A tyrosine on a target helix marks the middle of this site, with an isoleucine and a tryptophan along the helix in one direction and a group of arginines in the other. The target is Mobile mystery protein B from Alphaproteobacteria, and the binder is a helical miniprotein of 63 residues.

Target sequence: MIFTYGEGATPFNEDDADKLIPNHIRTQHQLNEWEQANILIAERYLFSRKRNDILTTAFINRIHKKMFGQTWKWAGTFRKHQTNIGVKPYEITSCLKILCDDAKFWVSNQIYEAEEIAVRFHHRLVAIHPYPNGNGRLSRLMGDVLLYNLKNKRLSWGRVSLVQASQTRQEYIRSLREADQGNYVDLLKFAVG

Starting binder: DDDDDDDDDFDDEEEEEEDEAFDILFILVHRGVFTPSEALELVEENSDNIPKLLRYLRKKLKQ

Structure prediction before any mutation:
């Protein structure tokens, strides 16, 4: 069983085939295998060392590019269309800048403990929703990279509960909704485990 | 071992080496030299020495 930041692959549909980089993918299973390998290998590279300047839009784009850049042509490129969640496309750049500046302030002034900084950063990034897809997986990985840089630790994101995957997803979604209202208690419990 | 404040230029070079290793690895997976699982194991075994992994991958790519 592979424990990843991704809970599942990007849904495969025929309209997206021209956006794939590898030319052999024709099924959801093939996409899952390729995409998952991309994400897992990117994760191993990202945690091979600590990194500078991680609280920047450029770094966030680079993470998304590493995660999806061997699979999807849109990797590392902001969405151009409004989605059900997320800020307006023309606001993505400014929202990411504000988030990164806020996180730098949280770190420099010890506003929160490192785990809470990582969880709050992840939640804000999910809400901005910068890319065509992979935003949840990106946001969780960015939270882990940030925590790793601060404390040499990684969040669990509920990996202890993998036997109950649908229940775990429901808990995560509920915790995100509470964080939307300013209450991070359950999201922090979920991520720290 | 290097600390963060030494390495603005070094981070860029490490990123480039990581990107090249990443790219070559996936070329080899597409060619069937490695399965996706084998590629992941290779990275896990060598994640602490990317320059060595890159030299190995460059050699494999030329075959």
């Amino acid at each position: 069983m592979i424990f990843t930041y991704g809970e599942g692959a990007t849904p495969f549909n025929e309209d997206d085939a021209d956006k794939l980089i590898p030319n052999h993918i024709r099924t959801q299973h093939q996409l899952n295998e390729w995409e998952q390998a991309n994400i897992l290998i990117a994760e191993r590279y990202l945690f091979s060392r600590k990194r500078n300047d991680i609280l920047t839009t450029a770094f966030i784009n680079r993470i998304h590019k590493k995660m999806f850049g061997q699979t999807w042509k849109w990797a590392g490129t902001f969405r151009k269309h409004q989605t059900n969640i997320g800020v307006k496309p023309y606001e993505i750049t400014s929202c990411l800048k504000i988030l990164c500046d806020d996180a730098k302030f949280w770190v420099s002034n010890q506003i929160y403990e490192a785990e809470e900084i990582a969880v709050r950063f992840h939640h804000r990034l999910v809400a901005i929703h910068p890319y065509p897809n992979g935003n949840g997986r990106l946001s969780r990985l960015m939270g882990d990279v940030l925590l790793y840089n601060l404390k040499n630790k990684r969040l669990s994101w509920g990996r202890v509960s993998l036997v109950q995957a649908s229940q775990t997803r429901q808990e995560y979604i509920r915790s995100l909704r509470e964080a939307d209202q300013g209450n991070y208690v359950d999201l922090l419990k979920f991520a720290v485990g | 071992d290097d600390d963060d404040d030494d390495d603005d230029d070094f981070d860029d070079e490490e990123e480039e080496e990581e990107d090249e290793a990443f790219d070559i690895l996936f070329i080899l997976v597409h060619r069937g030299v490695f399965t996706p699982s084998e590629a992941l194991e290779l990275v896990e075994e060598n994640s602490d020495n990317i320059p060595k992994l890159l030299r190995y991958l460059r050699k494999k790519l030329k075959q």

All structures and outcomes here are computed, and none has been checked by experiment.

At the start, the binder's first helix sets D11, E14, E15, E18 and D19 against the basic patch of target R49, R51, R62 and K66. Binder F22, L25, F26 and V29 cover the target helix from Y45 to W34, while the second binder helix lies against target L40, I41 and R44. Each step modifies the working design, the best binder so far.

The first step, D23Q/F26M, is predicted to be harmful. Binder D23 hydrogen-bonds to target Q70, and F26 rests among target W34, A37, N38, I41 and Q70. The variant cannot be placed reliably, so its contacts are unknown and neither swap can be singled out.

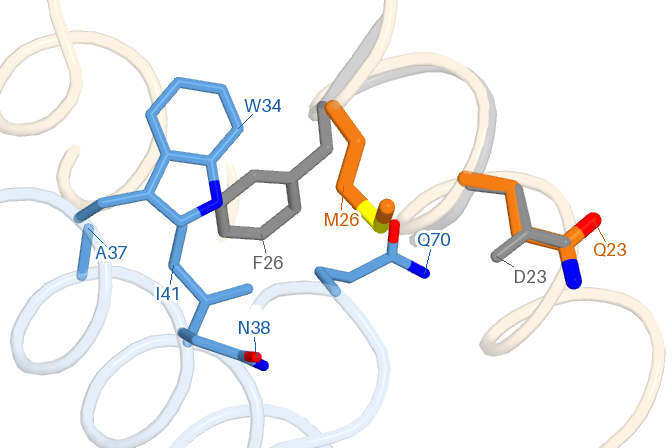
D23Q/F26M laid onto the earlier pose near target W34, I41 and Q70, with old side chains gray, new ones orange and target residues blue. These views use one predicted model apiece and draw its polar contacts as dashes; the description keeps to bonds found in a majority of the models.

H30R is predicted to be harmless. The binder's histidine lies against target H24, whereas arginine reaches target P22 and W34. One modest contact seems to replace another, and H30 stays.

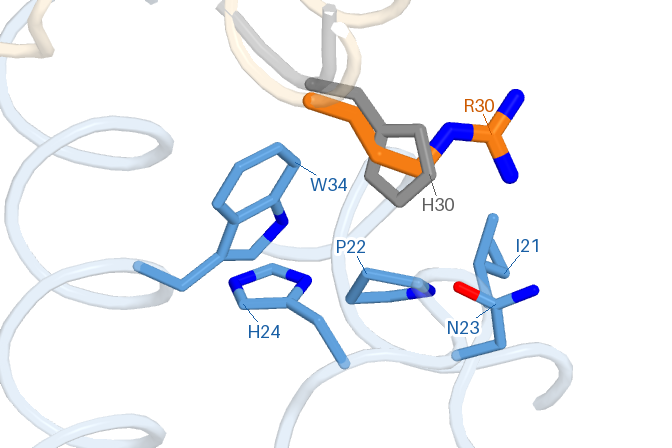
H30R beside target P22, H24 and W34.

With D23S/L40F, predicted binding is weaker, and no dependable pose emerges. Serine may be too short to keep the hydrogen bond to target Q70, or phenylalanine may fit poorly where the binder's leucine meets target L40 and I41.

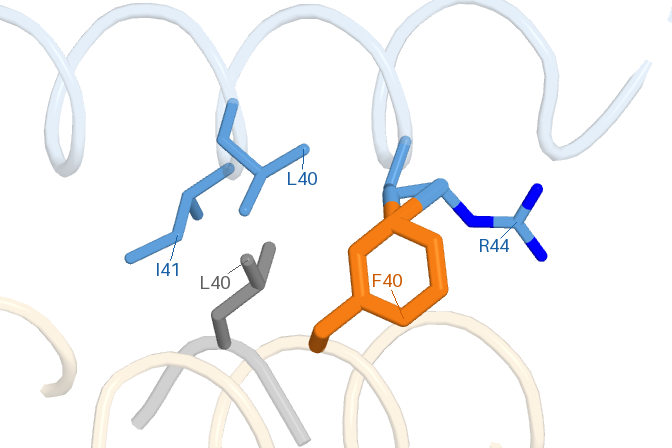
Binder L40F beside target L40, I41 and R44.

D11Q/L40K is also predicted to be harmful, again with an uncertain pose. Binder D11 forms a salt bridge with target R49 and a hydrogen bond to N52. Glutamine cannot supply that charge, and lysine brings a charge to a hydrophobic contact, so either swap could be responsible.

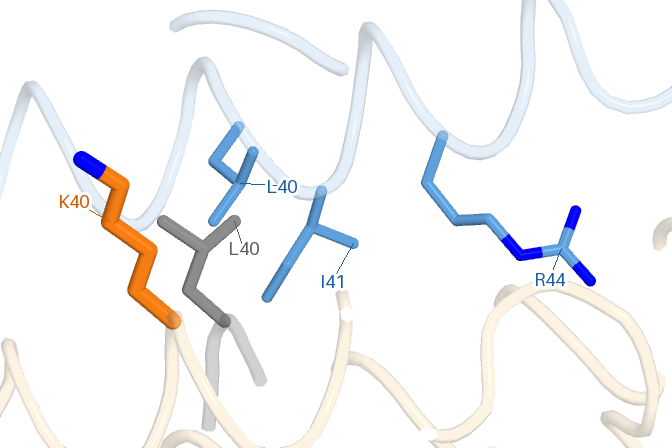
Binder L40K beside target L40, I41 and R44.

E14R/S47T makes predicted binding stronger. Binder S47 only grazes target R44 and S48, while threonine, with its extra methyl group, settles against R44. Binder R14 still lies against target R49, but a salt bridge gives way to neighboring positive charges, so these contacts do not readily explain the gain. Both swaps enter the working design.

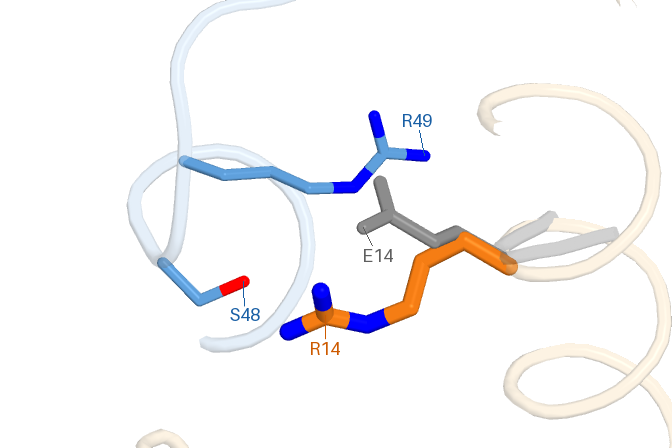
E14R near target S48 and R49.

A21G/V29K is predicted to be very harmful, leaving no trustworthy placement. Binder A21 only brushes target Y45, but glycine tends to destabilize helices. Lysine may also be a poor substitute for the compact valine against target W34.

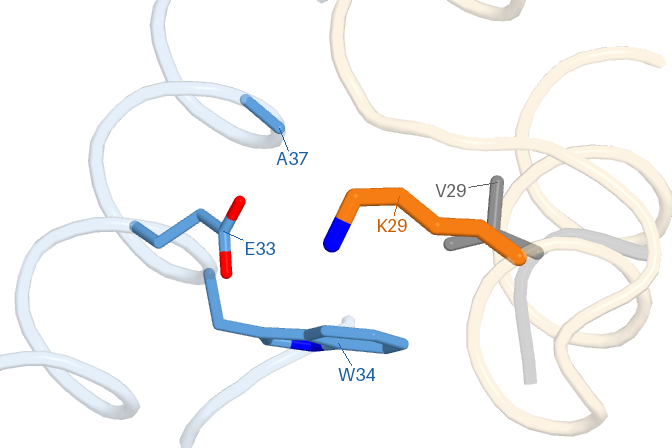
V29K near target E33, W34 and A37.

After E44D/T47A, predicted binding is essentially unchanged. The shorter aspartate keeps the salt bridge to target R44, while alanine makes only glancing contact with target R44 and S48. Threonine's packing thus appears dispensable in this pairing. Neither swap is kept.

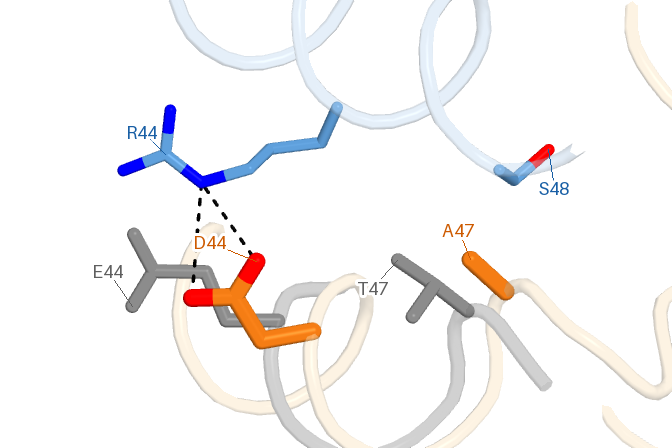
E44D/T47A beside target R44 and S48.

Predicted binding is much weaker with R14D/D19W. Tryptophan removes the acid that pairs with target K66 and adds considerable bulk, while aspartate shortens the side chain lying against target R49. Without a reliable pose, these possible causes remain guesses.

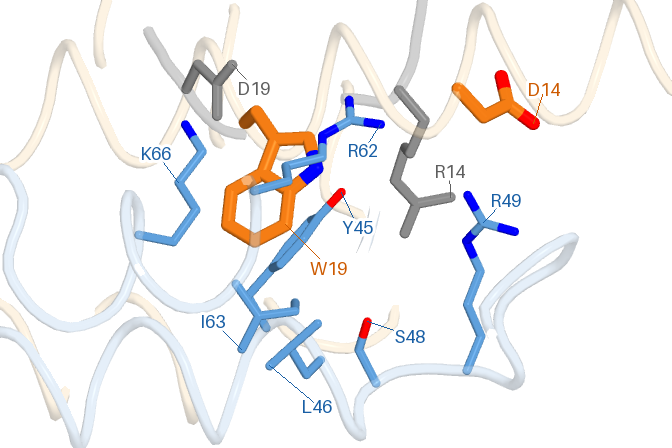
R14D/D19W with target Y45, R49, R62 and K66.

D11W/E18T is predicted to be harmful. The binder's acids form salt bridges with target R49 and, for E18, also R51, and D11 hydrogen-bonds to target N52. In their place, tryptophan leans on target R62 and threonine on Y45, while binder L25 loses contact with target I41. The new packing apparently cannot repay the lost charge pairing.

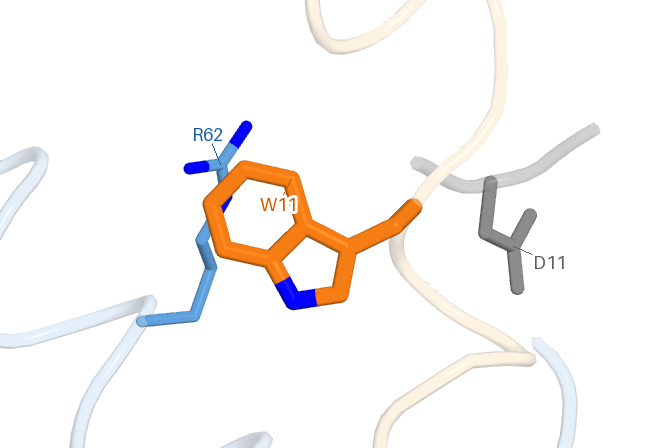
D11W near target R62, with the old binder laid onto the new pose.

H30K/E44D is predicted to be helpful, and both swaps are carried forward. Lysine trades the histidine's hydrogen bond and packing with target H24 for a hydrogen bond to target N23. Binder D44 retains the bridge to target R44, and binder F22 gains contact with target K66. E44D was earlier part of a neutral pair, which hints at a role for lysine without isolating it.

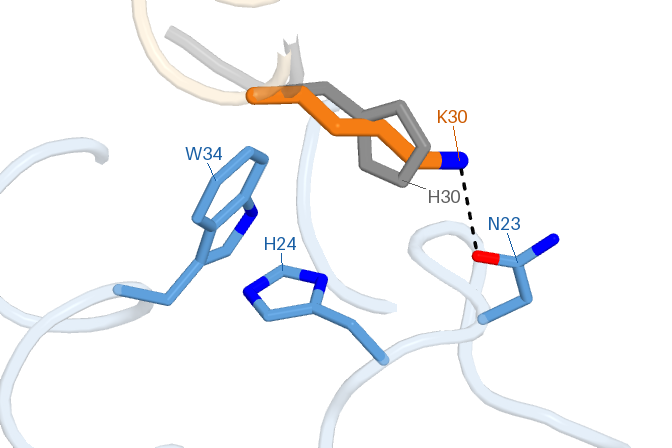
H30K near target N23, H24 and W34.

R14E/K30A leaves predicted binding much weaker. Despite its complementary charge, glutamate scarcely reaches target R49. Alanine touches target W34 but gives up the bond to N23. Binder D11, E15 and P36 also lose contacts with target N52, R51 and E33, respectively, suggesting a wider shift across the interface.

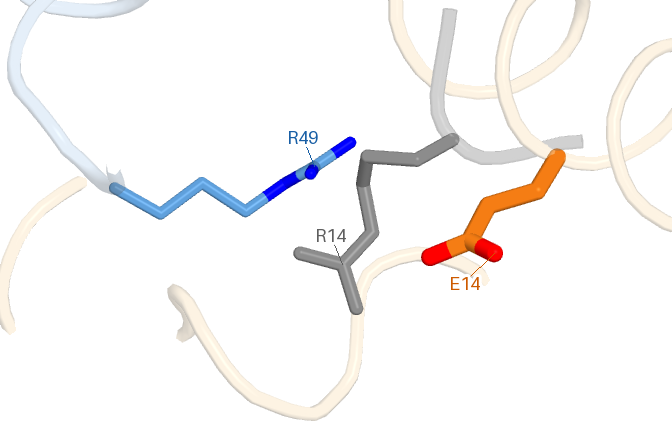
R14E beside target R49.

F22Q gives stronger predicted binding and joins the working design. The phenylalanine contacts target I41, A42, Y45 and K66, whereas glutamine lies against target Y45 and Q70. Losing hydrophobic contact would ordinarily be a cost, but an amide may better suit this border with the target's polar K66 and Q70.

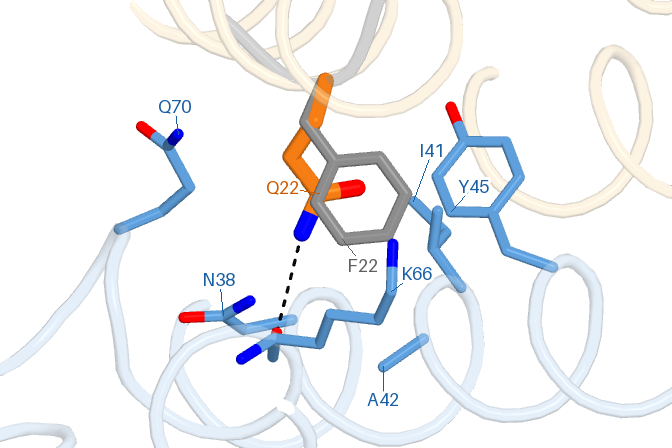
F22Q among target I41, A42, Y45, K66 and Q70.

D7N/L40E is predicted to be very harmful. Binder position 7 has little contact before or after, so suspicion falls on position 40. Glutamate gains a salt bridge to target R44 but loses the leucine's contact with target I41. Elsewhere, binder Q22 shifts from target Q70 toward I41 and A42, and binder E18 and V29 lose target K66 and W34, respectively. An added salt bridge seems a poor exchange for nonpolar packing here.

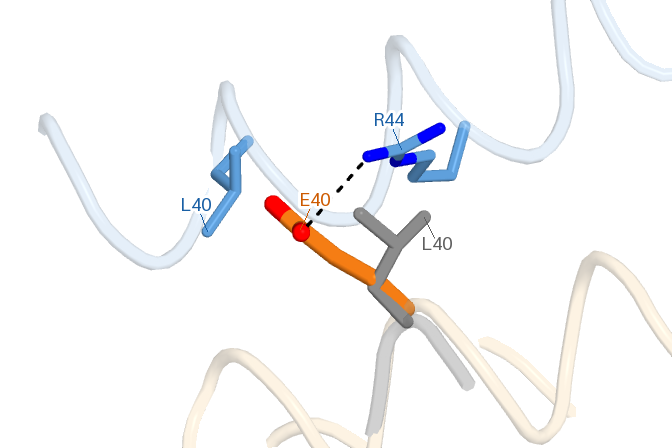
Binder L40E near target L40 and R44, with the old binder laid onto the new pose.

D12E is predicted to be harmless. Neither acid makes lasting contact with the target, and the charge is the same. The working design keeps D12.

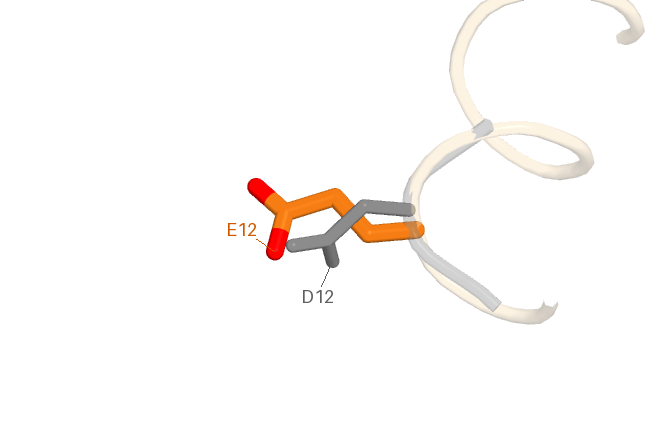
D12E, with no target residue close enough to be drawn.

With F26M/L53H, predicted binding is stronger, and both swaps are kept. Methionine preserves the contacts with target W34, A37, N38 and Q70, though not I41. On the binder's third helix, L53 only skims target Y45, whereas histidine presses against it and forms a hydrogen bond. Binder A21 also settles on Y45, and Q22 gains contact with target A42 and a hydrogen bond to Q70. Against this, binder E18, V29 and V43 lose target K66, W34 and I41, respectively. Closer engagement of the tyrosine is a plausible cause, but neither swap is tested alone.

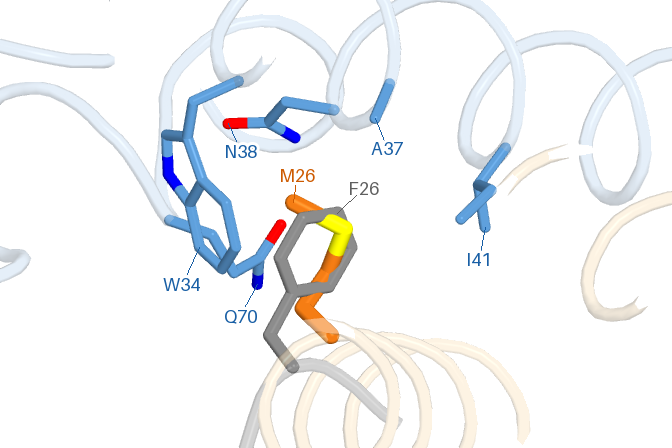
F26M among target W34, A37, N38, I41 and Q70.

The best design overall carries E14R/F22Q/F26M/H30K/E44D/S47T/L53H, and its predicted binding is much stronger than that of the starting binder.

Final binder: DDDDDDDDDFDDEREEEEDEAQDILMILVKRGVFTPSEALELVDENTDNIPKHLRYLRKKLKQ

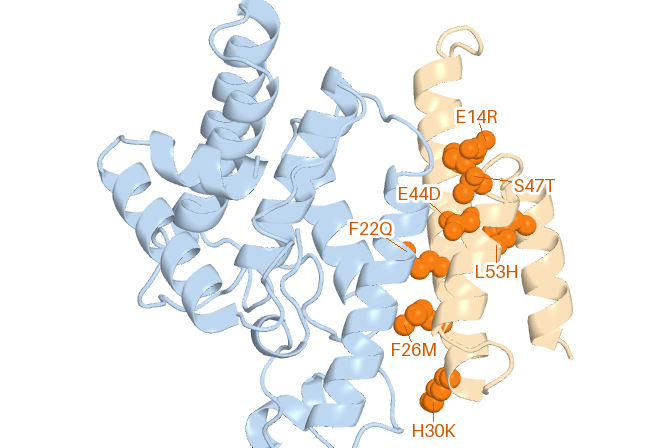
The whole final complex, with the target pale blue, the binder pale orange and side chains that differ from the start as orange spheres.

The predictions favor a binder that surrounds target Y45, here with E18, A21, Q22, V43, I50 and a hydrogen-bonding H53. Glutamine over phenylalanine at binder position 22 is the only gain traced to a single swap. On one side, the favored designs keep acids at binder positions 11, 15, 18 and 19 facing target R49, R51, R62 and K66, although arginine is accommodated at 14. On the other, nonpolar binder L25, M26 and L40 cover the target helix from W34 to I41. Around the rim, binder K30 and D23 hydrogen-bond to target N23 and Q70, and either acid at binder position 44 pairs with target R44.

The warnings come from paired swaps and are less certain. The predictions disfavor trading the binder's salt-bridging acids for tryptophan or threonine, replacing D23, and putting charged or aromatic side chains at position 40. They also count against glycine at 21 with lysine at 29, and glutamate at 14 with alanine at 30.